# Fitting a minibinder to a Dehalobacter DUF3849 protein

How can a small helical binder grip a surface that mixes charged, polar and greasy groups? This site on a DUF3849 domain-containing protein from Dehalobacter offers all three, across helices and loops, and any polar group buried there needs a partner to make up for lost water. The structures are models, so read every effect on binding as a prediction, not a measurement.

Target sequence: MRNYDTVERWRDEYYCKLQDCKKAMMDDYALSQAYNNHTFREFMEQLIGTHGLEHVSLLLSNTIREAPWDGRYSGEIKAWANRYPAIQPAPAEQKEPMRIFALSLYEHPVILNQAARIAMQKEKELAHPKHKEPER

Starting binder: MTREEAEKVFDIIREIVAEARKENGELSNWEKEKIAEEGLDLFAEKHGDHTDADLDELLEVIDA

The two are predicted to dock like this:
Amino acid sequence: MRNYDTVERWRDEYYCKLQDCKKAMMDDYALSQAYNNHTFREFMEQLIGTHGLEHVSLLLSNTIREAPWDGRYSGEIKAWANRYPAIQPAPAEQKEPMRIFALSLYEHPVILNQAARIAMQKEKELAHPKHKEPER
Amino acid sequence: MTREEAEKVFDIIREIVAEARKENGELSNWEKEKIAEEGLDLFAEKHGDHTDADLDELLEVIDA
Repeated sequence: MRNYDTVERWRDEYYCKLQDCKKAMMDDYALSQAYNNHTFREFMEQLIGTHGLEHVSLLLSNTIREAPWDGRYSGEIKAWANRYPAIQPAPAEQKEPMRIFALSLYEHPVILNQAARIAMQKEKELAHPKHKEPER
Repeated sequence: MTREEAEKVFDIIREIVAEARKENGELSNWEKEKIAEEGLDLFAEKHGDHTDADLDELLEVIDA
């Protein structure tokens, strides 16, 4: 977990990367379009490659954790979201609620659940590779 | 959610899918998403959490 001394460094080095990832998922209904067109895994792999697994997982876990009573998420995904690190607030706002709702993903739970499953799978693959994949 | 509760949900969803196909023919991906939403709402009414395996089975029922 990094310390950001100024709001500008936090924004430029941390928050903007999350915003870029959110835009890639939400603009033009990209996430739901990939889900409905059966290109979801390819989309998620490209998203993770472009924006990093950490940013994808922070957005998903943050969104799911905000709805702890929502039975439309599976038990596994709710547990994962509750264990995942919180989005780091800006330095000047450490005593005030961070405006994390600007980073919330507005999508149906079935789609977000499946996206989170892919993120969890990728975390496991990076932690415990079962076989060597071709380098690319 | 218990296995018995899950099976009741799958039976309900099978009927919804069958009726939709009777009315509209092959389901669009949007229609499948809306039926999946209803299935998740039914899961949410049951005791305890559903699993990702239950979700997989729901989606298979919708695509069957």

Each variant makes one replacement in the binder and is compared with the parent sequence, the best design so far.

## The start of helix 3 and the face of helix 2

Q: Binder D52 hydrogen-bonds to target S74, N113 and, through backbone, E76. It lies against the like-charged E76 and forms a salt bridge with target R117. How should D52N rank against the parent sequence?

A: Far below it in predicted binding. No reliable bound structure emerges. The amide removes repulsion from E76 but also gives up the salt bridge, which may matter more in this design.

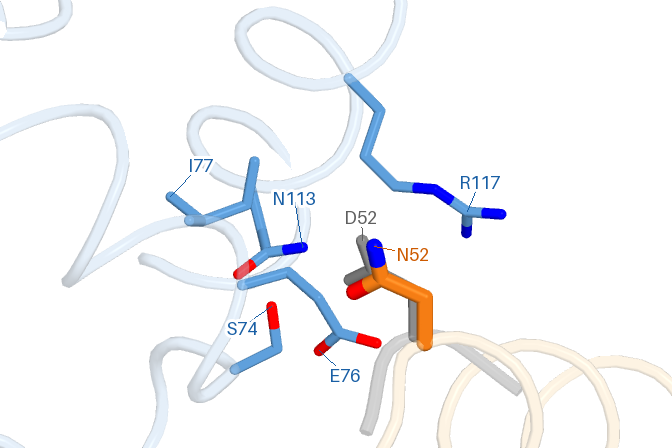
D52N overlaid on the parent's pose near target S74, E76, N113 and R117, with the old side chain gray, the new one orange and target residues blue. Throughout, dashed lines are the polar contacts of just the one model drawn; some don't hold up in repeat predictions, and the text doesn't count them.

Q: Binder E37, in helix 2, rests against target H108. How does E37D bind by comparison?

A: Much more tightly, the prediction says, and it becomes the parent sequence. D37 meets target P109 and hydrogen-bonds to the backbone of V110, while binder W30 gains contact with target S32. The shorter acid probably lets the helix seat better.

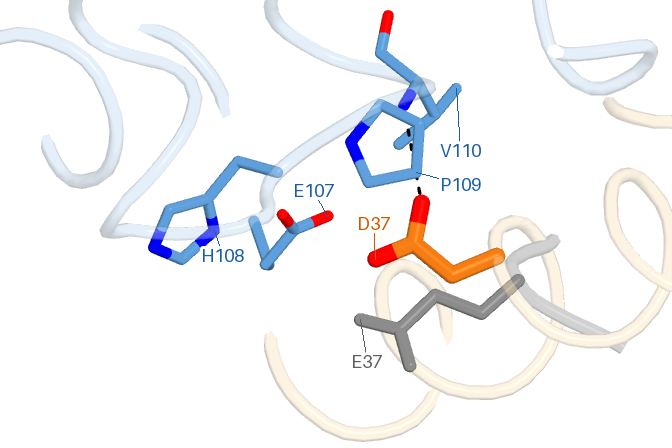
E37D beside target H108, P109 and V110.

Q: Binder W30 lies against target S32 and N36. Is W30T predicted to be an improvement?

A: No, it is a large step backward, with no dependable placement on the target. Threonine probably cannot cover the surface that the broad indole ring does.

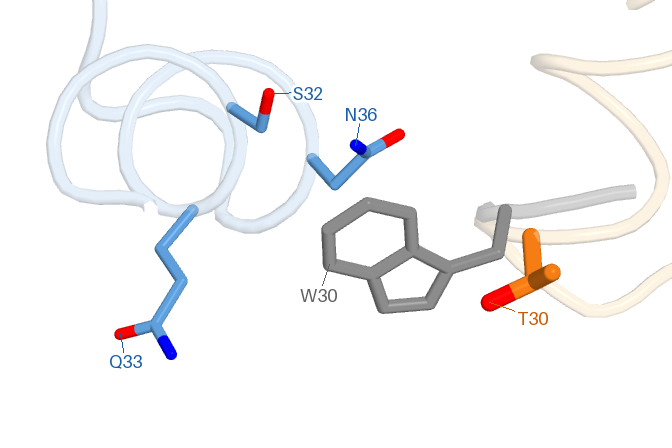
W30T overlaid on the parent's pose near target S32, Q33 and N36.

Q: With D37 in place, binder D52 still touches target S74, E76 and R117, but lacks its bond to N113. Does D52N hurt binding here?

A: Yes, predicted binding suffers badly, and the model again cannot settle on a complex. This parent may also depend on the salt bridge.

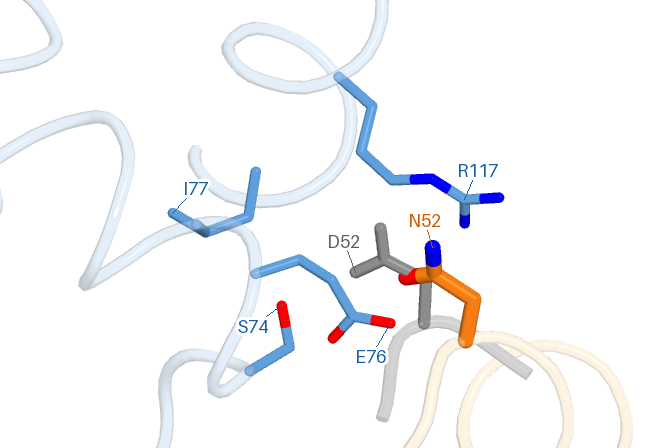
D52N overlaid on the parent's pose near target S74, E76 and R117.

Q: Binder A36 sits against target V110. Where does A36V rank?

A: Far below the parent sequence in the prediction. Valine touches target R72 as well as V110, but the binder adopts a different pose. The extra branches probably do not fit the original arrangement.

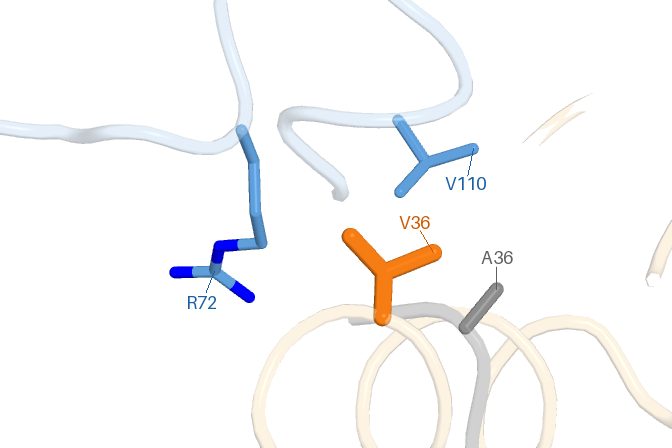
A36V beside target R72 and V110.

## Around target N113 and N36

Q: Binder L55, in helix 3, leans on target N113. Describe how L55N binds.

A: It is predicted to bind much more weakly, and no convincing pose is found. This parent seems to need leucine's nonpolar bulk, whether against the target or within its own fold.

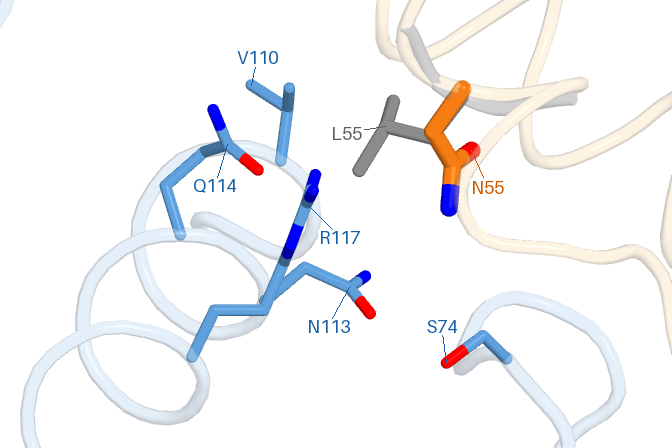
L55N overlaid on the parent's pose near target V110, N113 and Q114.

Q: L55Q puts a longer amide in place of the same leucine beside target N113. Is an improvement expected?

A: No, a large predicted setback, again without a trustworthy complex. Extra reach does not appear to make up for lost nonpolar packing in this parent.

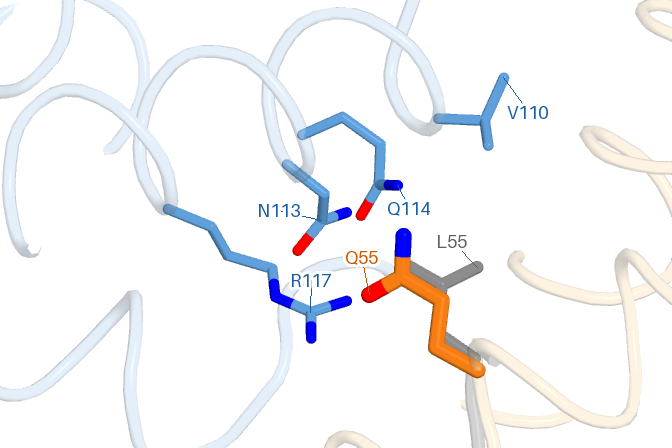
L55Q overlaid on the parent's pose near target V110, N113 and Q114.

Q: W30Y swaps the binder's ring against target S32 and N36 for another aromatic. Does it hurt binding?

A: Yes, severely in the prediction, which leaves the binder's position uncertain. Taken with the threonine result, this suggests that tryptophan's particular size and shape matter.

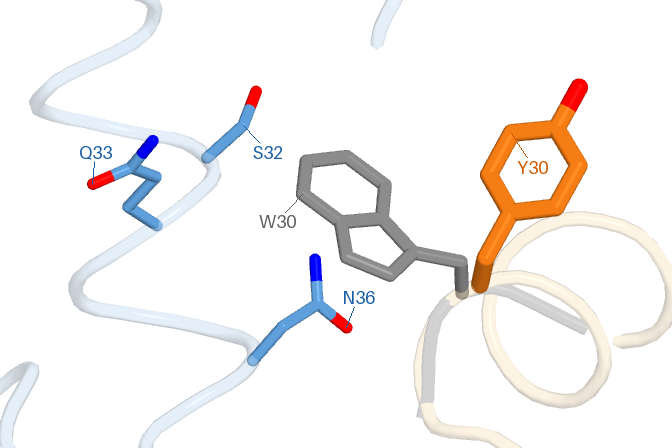
W30Y overlaid on the parent's pose near target S32, Q33 and N36.

Q: Binder E33 hydrogen-bonds to target N36 and H108 and touches I111. How should E33L be ranked?

A: Above the parent in predicted binding, so it is carried forward. L33 nestles against target Y35, H108 and I111. Binder D52 regains its bond to target N113, although W30 loses contact with target N36 and D37 loses its bond to the V110 backbone. This largely nonpolar patch likely suits a hydrocarbon better than a partly buried charge.

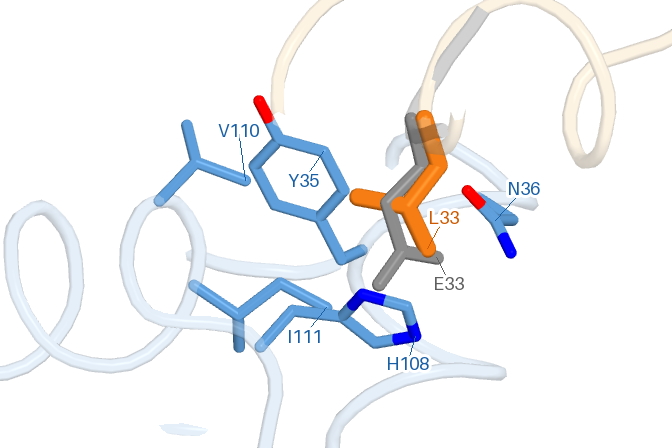
E33L among target Y35, N36, H108 and I111.

## Helix 1 and the patch at target I111

Q: Binder E5, in helix 1, has no lasting contact with the target. How does E5K bind?

A: Much more weakly, as modelled. K5 has no lasting contact either, and binder D49 loses its packing against target G75. The contacts do little to explain so large an effect.

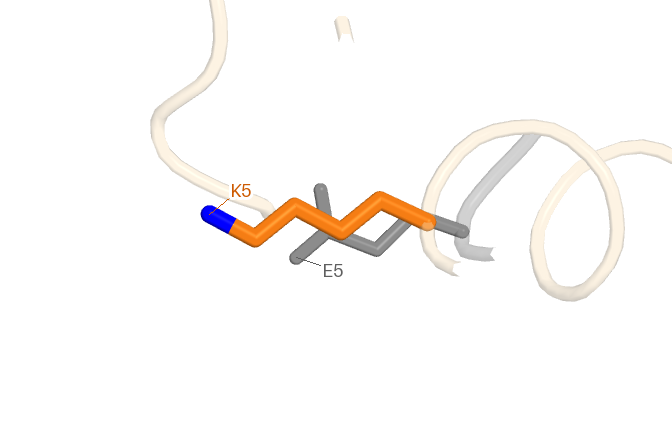
E5K, with no target residue close enough to be drawn.

Q: Binder L33 lies against target Y35, H108 and I111. Is L33R predicted to be an improvement?

A: No, it is far worse, with no credible docked arrangement. Leucine outranks both glutamate and arginine here, suggesting that the patch disfavors charge of either sign.

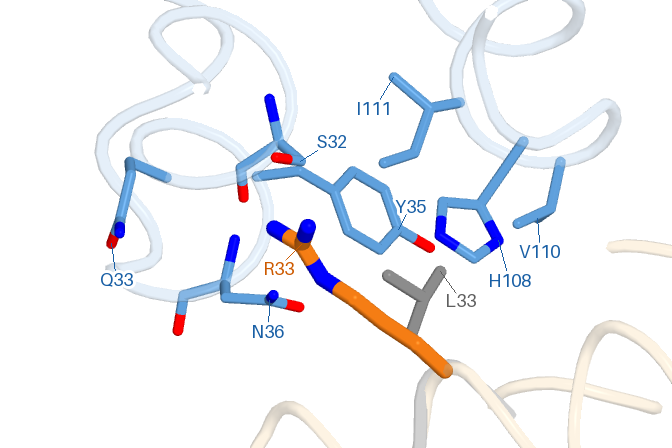
L33R overlaid on the parent's pose near target Y35, H108 and I111.

## Near target R117, G71 and V110

Q: Binder D56 forms a salt bridge with target R117. Does D56Q hurt binding?

A: Yes, the predicted loss is large. Q56 hydrogen-bonds to target Q114 and rests on R117, while binder D52 loses its bond to target N113. These neutral contacts apparently cannot replace the charge pair.

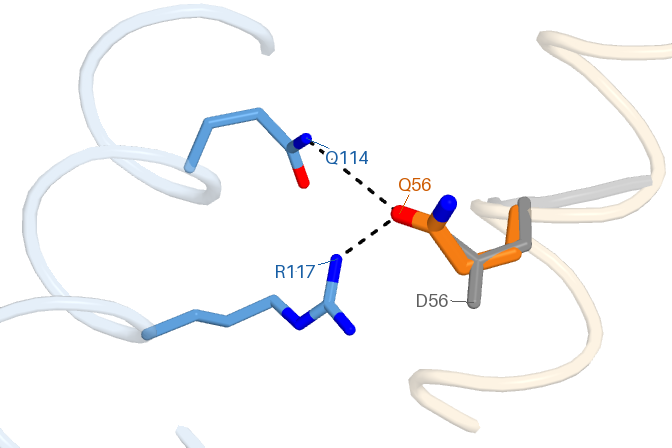
D56Q beside target Q114 and R117.

Q: Binder A44 sits against G71 in a target loop. Where does A44L rank?

A: Far below the parent sequence, by prediction. Leucine reaches target D70 as well as G71, but it probably crowds the loop and puts a greasy group beside an acid.

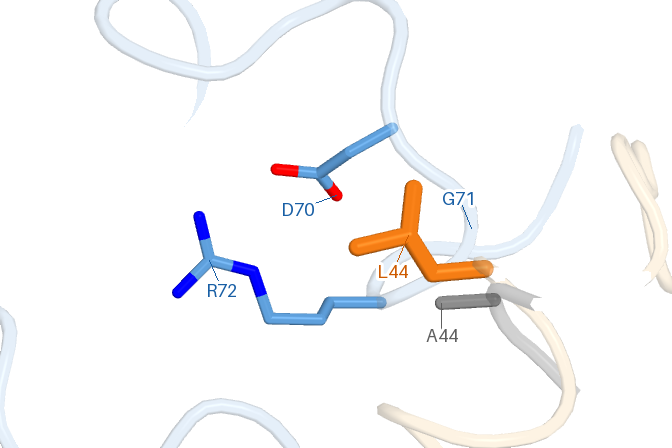
A44L beside target D70, G71 and R72.

Q: Binder L59 touches target V110. Describe how L59F binds.

A: It is expected to bind much more weakly, and the model offers no firm pose. A rigid ring may be too bulky for the space that leucine fills.

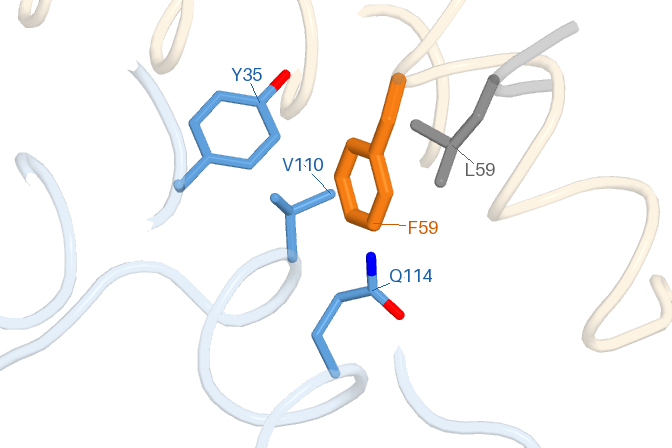
L59F near target Y35, V110 and Q114.

Q: In the parent with L33 and D37, binder D52 bonds to target S74, N113 and, through backbone, E76. It also pairs with target R117 and sits close to the charge of E76. Is D52N predicted to be an improvement?

A: Yes, a clear one, and it becomes the parent sequence. N52 keeps the hydrogen bonds and packs against E76 and R117, shedding both the repulsion and the salt bridge. Only E33L separates this variant from the previous D52N variant. Perhaps L33 anchors the binder well enough for relief of the repulsion to outweigh the lost bridge.

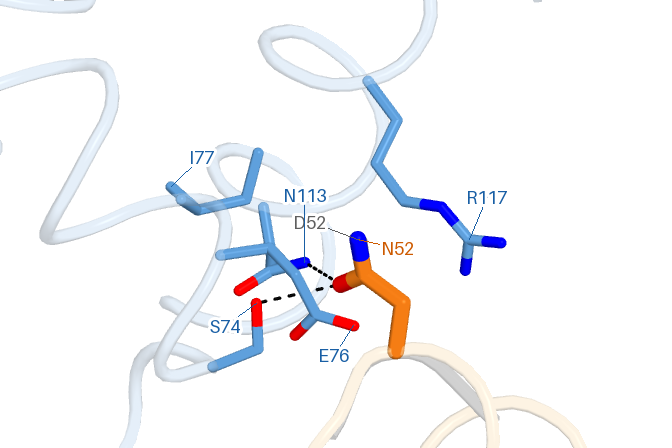
D52N among target S74, E76, N113 and R117.

Q: A44S adds a hydroxyl to the binder's methyl group against target G71. Does it hurt binding?

A: Yes, predicted binding falls sharply and no well-defined complex forms. The hydroxyl may be buried without a partner. Together with the leucine result, this points to a spot that prefers something both small and nonpolar.

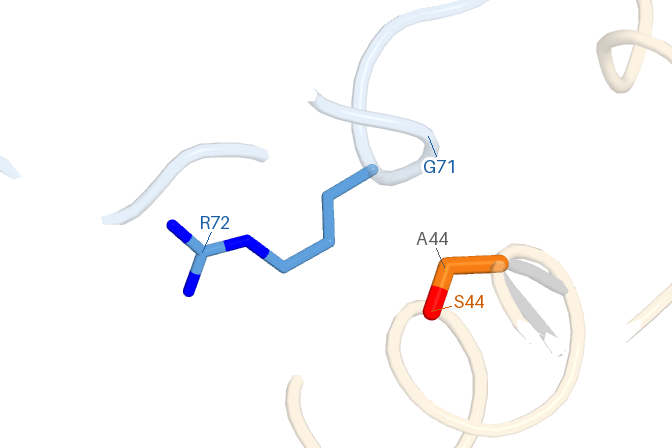
A44S overlaid on the parent's pose near target G71 and R72.

Q: Binder L55 now rests on target V110 and N113. How should L55Q rank in this setting?

A: About level in predicted binding, so the parent sequence stays. Q55 packs against N113 and hydrogen-bonds to it, while binder L59 picks up contact with V110. Those contacts may offset the missing leucine. The parent has gained both L33 and N52 since the earlier L55Q variant, so neither alone can be credited with this tolerance.

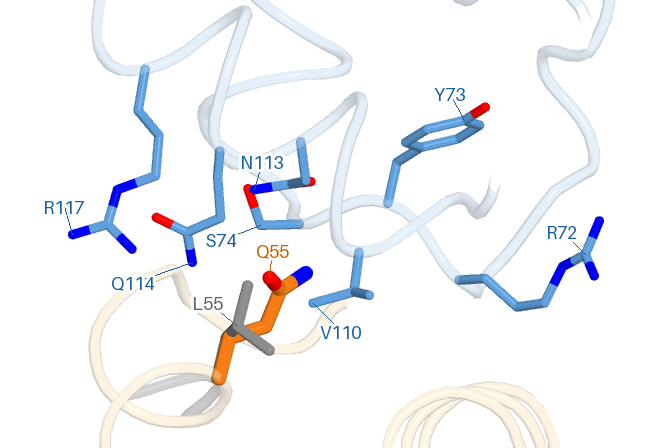
L55Q near target V110, N113 and Q114.

## What this target wants

The best design carries E37D, E33L and D52N. It is predicted to bind far better than the starting binder, with a confidently modelled interface.

Final binder: MTREEAEKVFDIIREIVAEARKENGELSNWEKLKIADEGLDLFAEKHGDHTNADLDELLEVIDA

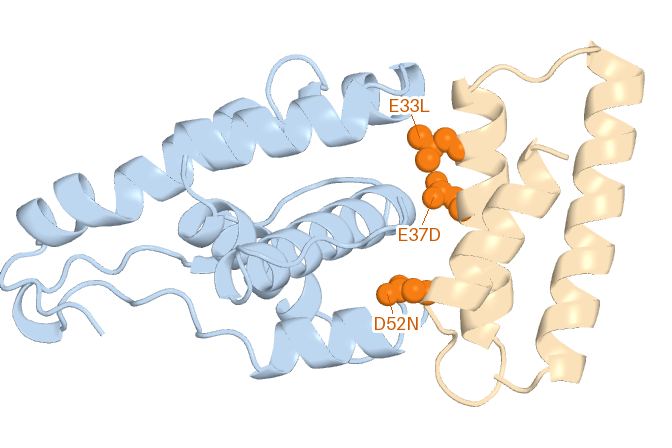
The final complex, with the target pale blue, the binder pale orange and the side chains that differ from the start as orange spheres.

On binder helix 2, the predictions favor tryptophan at 30 against target S32 and N36, and leucine at 33 against target Y35, H108 and I111. They favor a short acid at 37, which in the final model hydrogen-bonds to target H108, and alanines at 36 and 44.

On helix 3, they favor an acid at 56 for target R117 and leucines at 55 and 59, although glutamine is tolerated at 55 in the final design. Asparagine at 52, bonding to target S74 and N113, is favored only once L33 is present. Without L33, aspartate ranks much higher.

Binder N29, L40, D49 and H50 also contact the target, with H50 bonding to its loop backbone and D49 pairing with its K78, but no variant tests them.

The predictions argue against smaller side chains at 30, charge at 33, added bulk at 36, 44 or 59, a hydroxyl at 44, a neutral amide at 56 and lysine at 5. They also favor judging each replacement in the sequence that will carry it.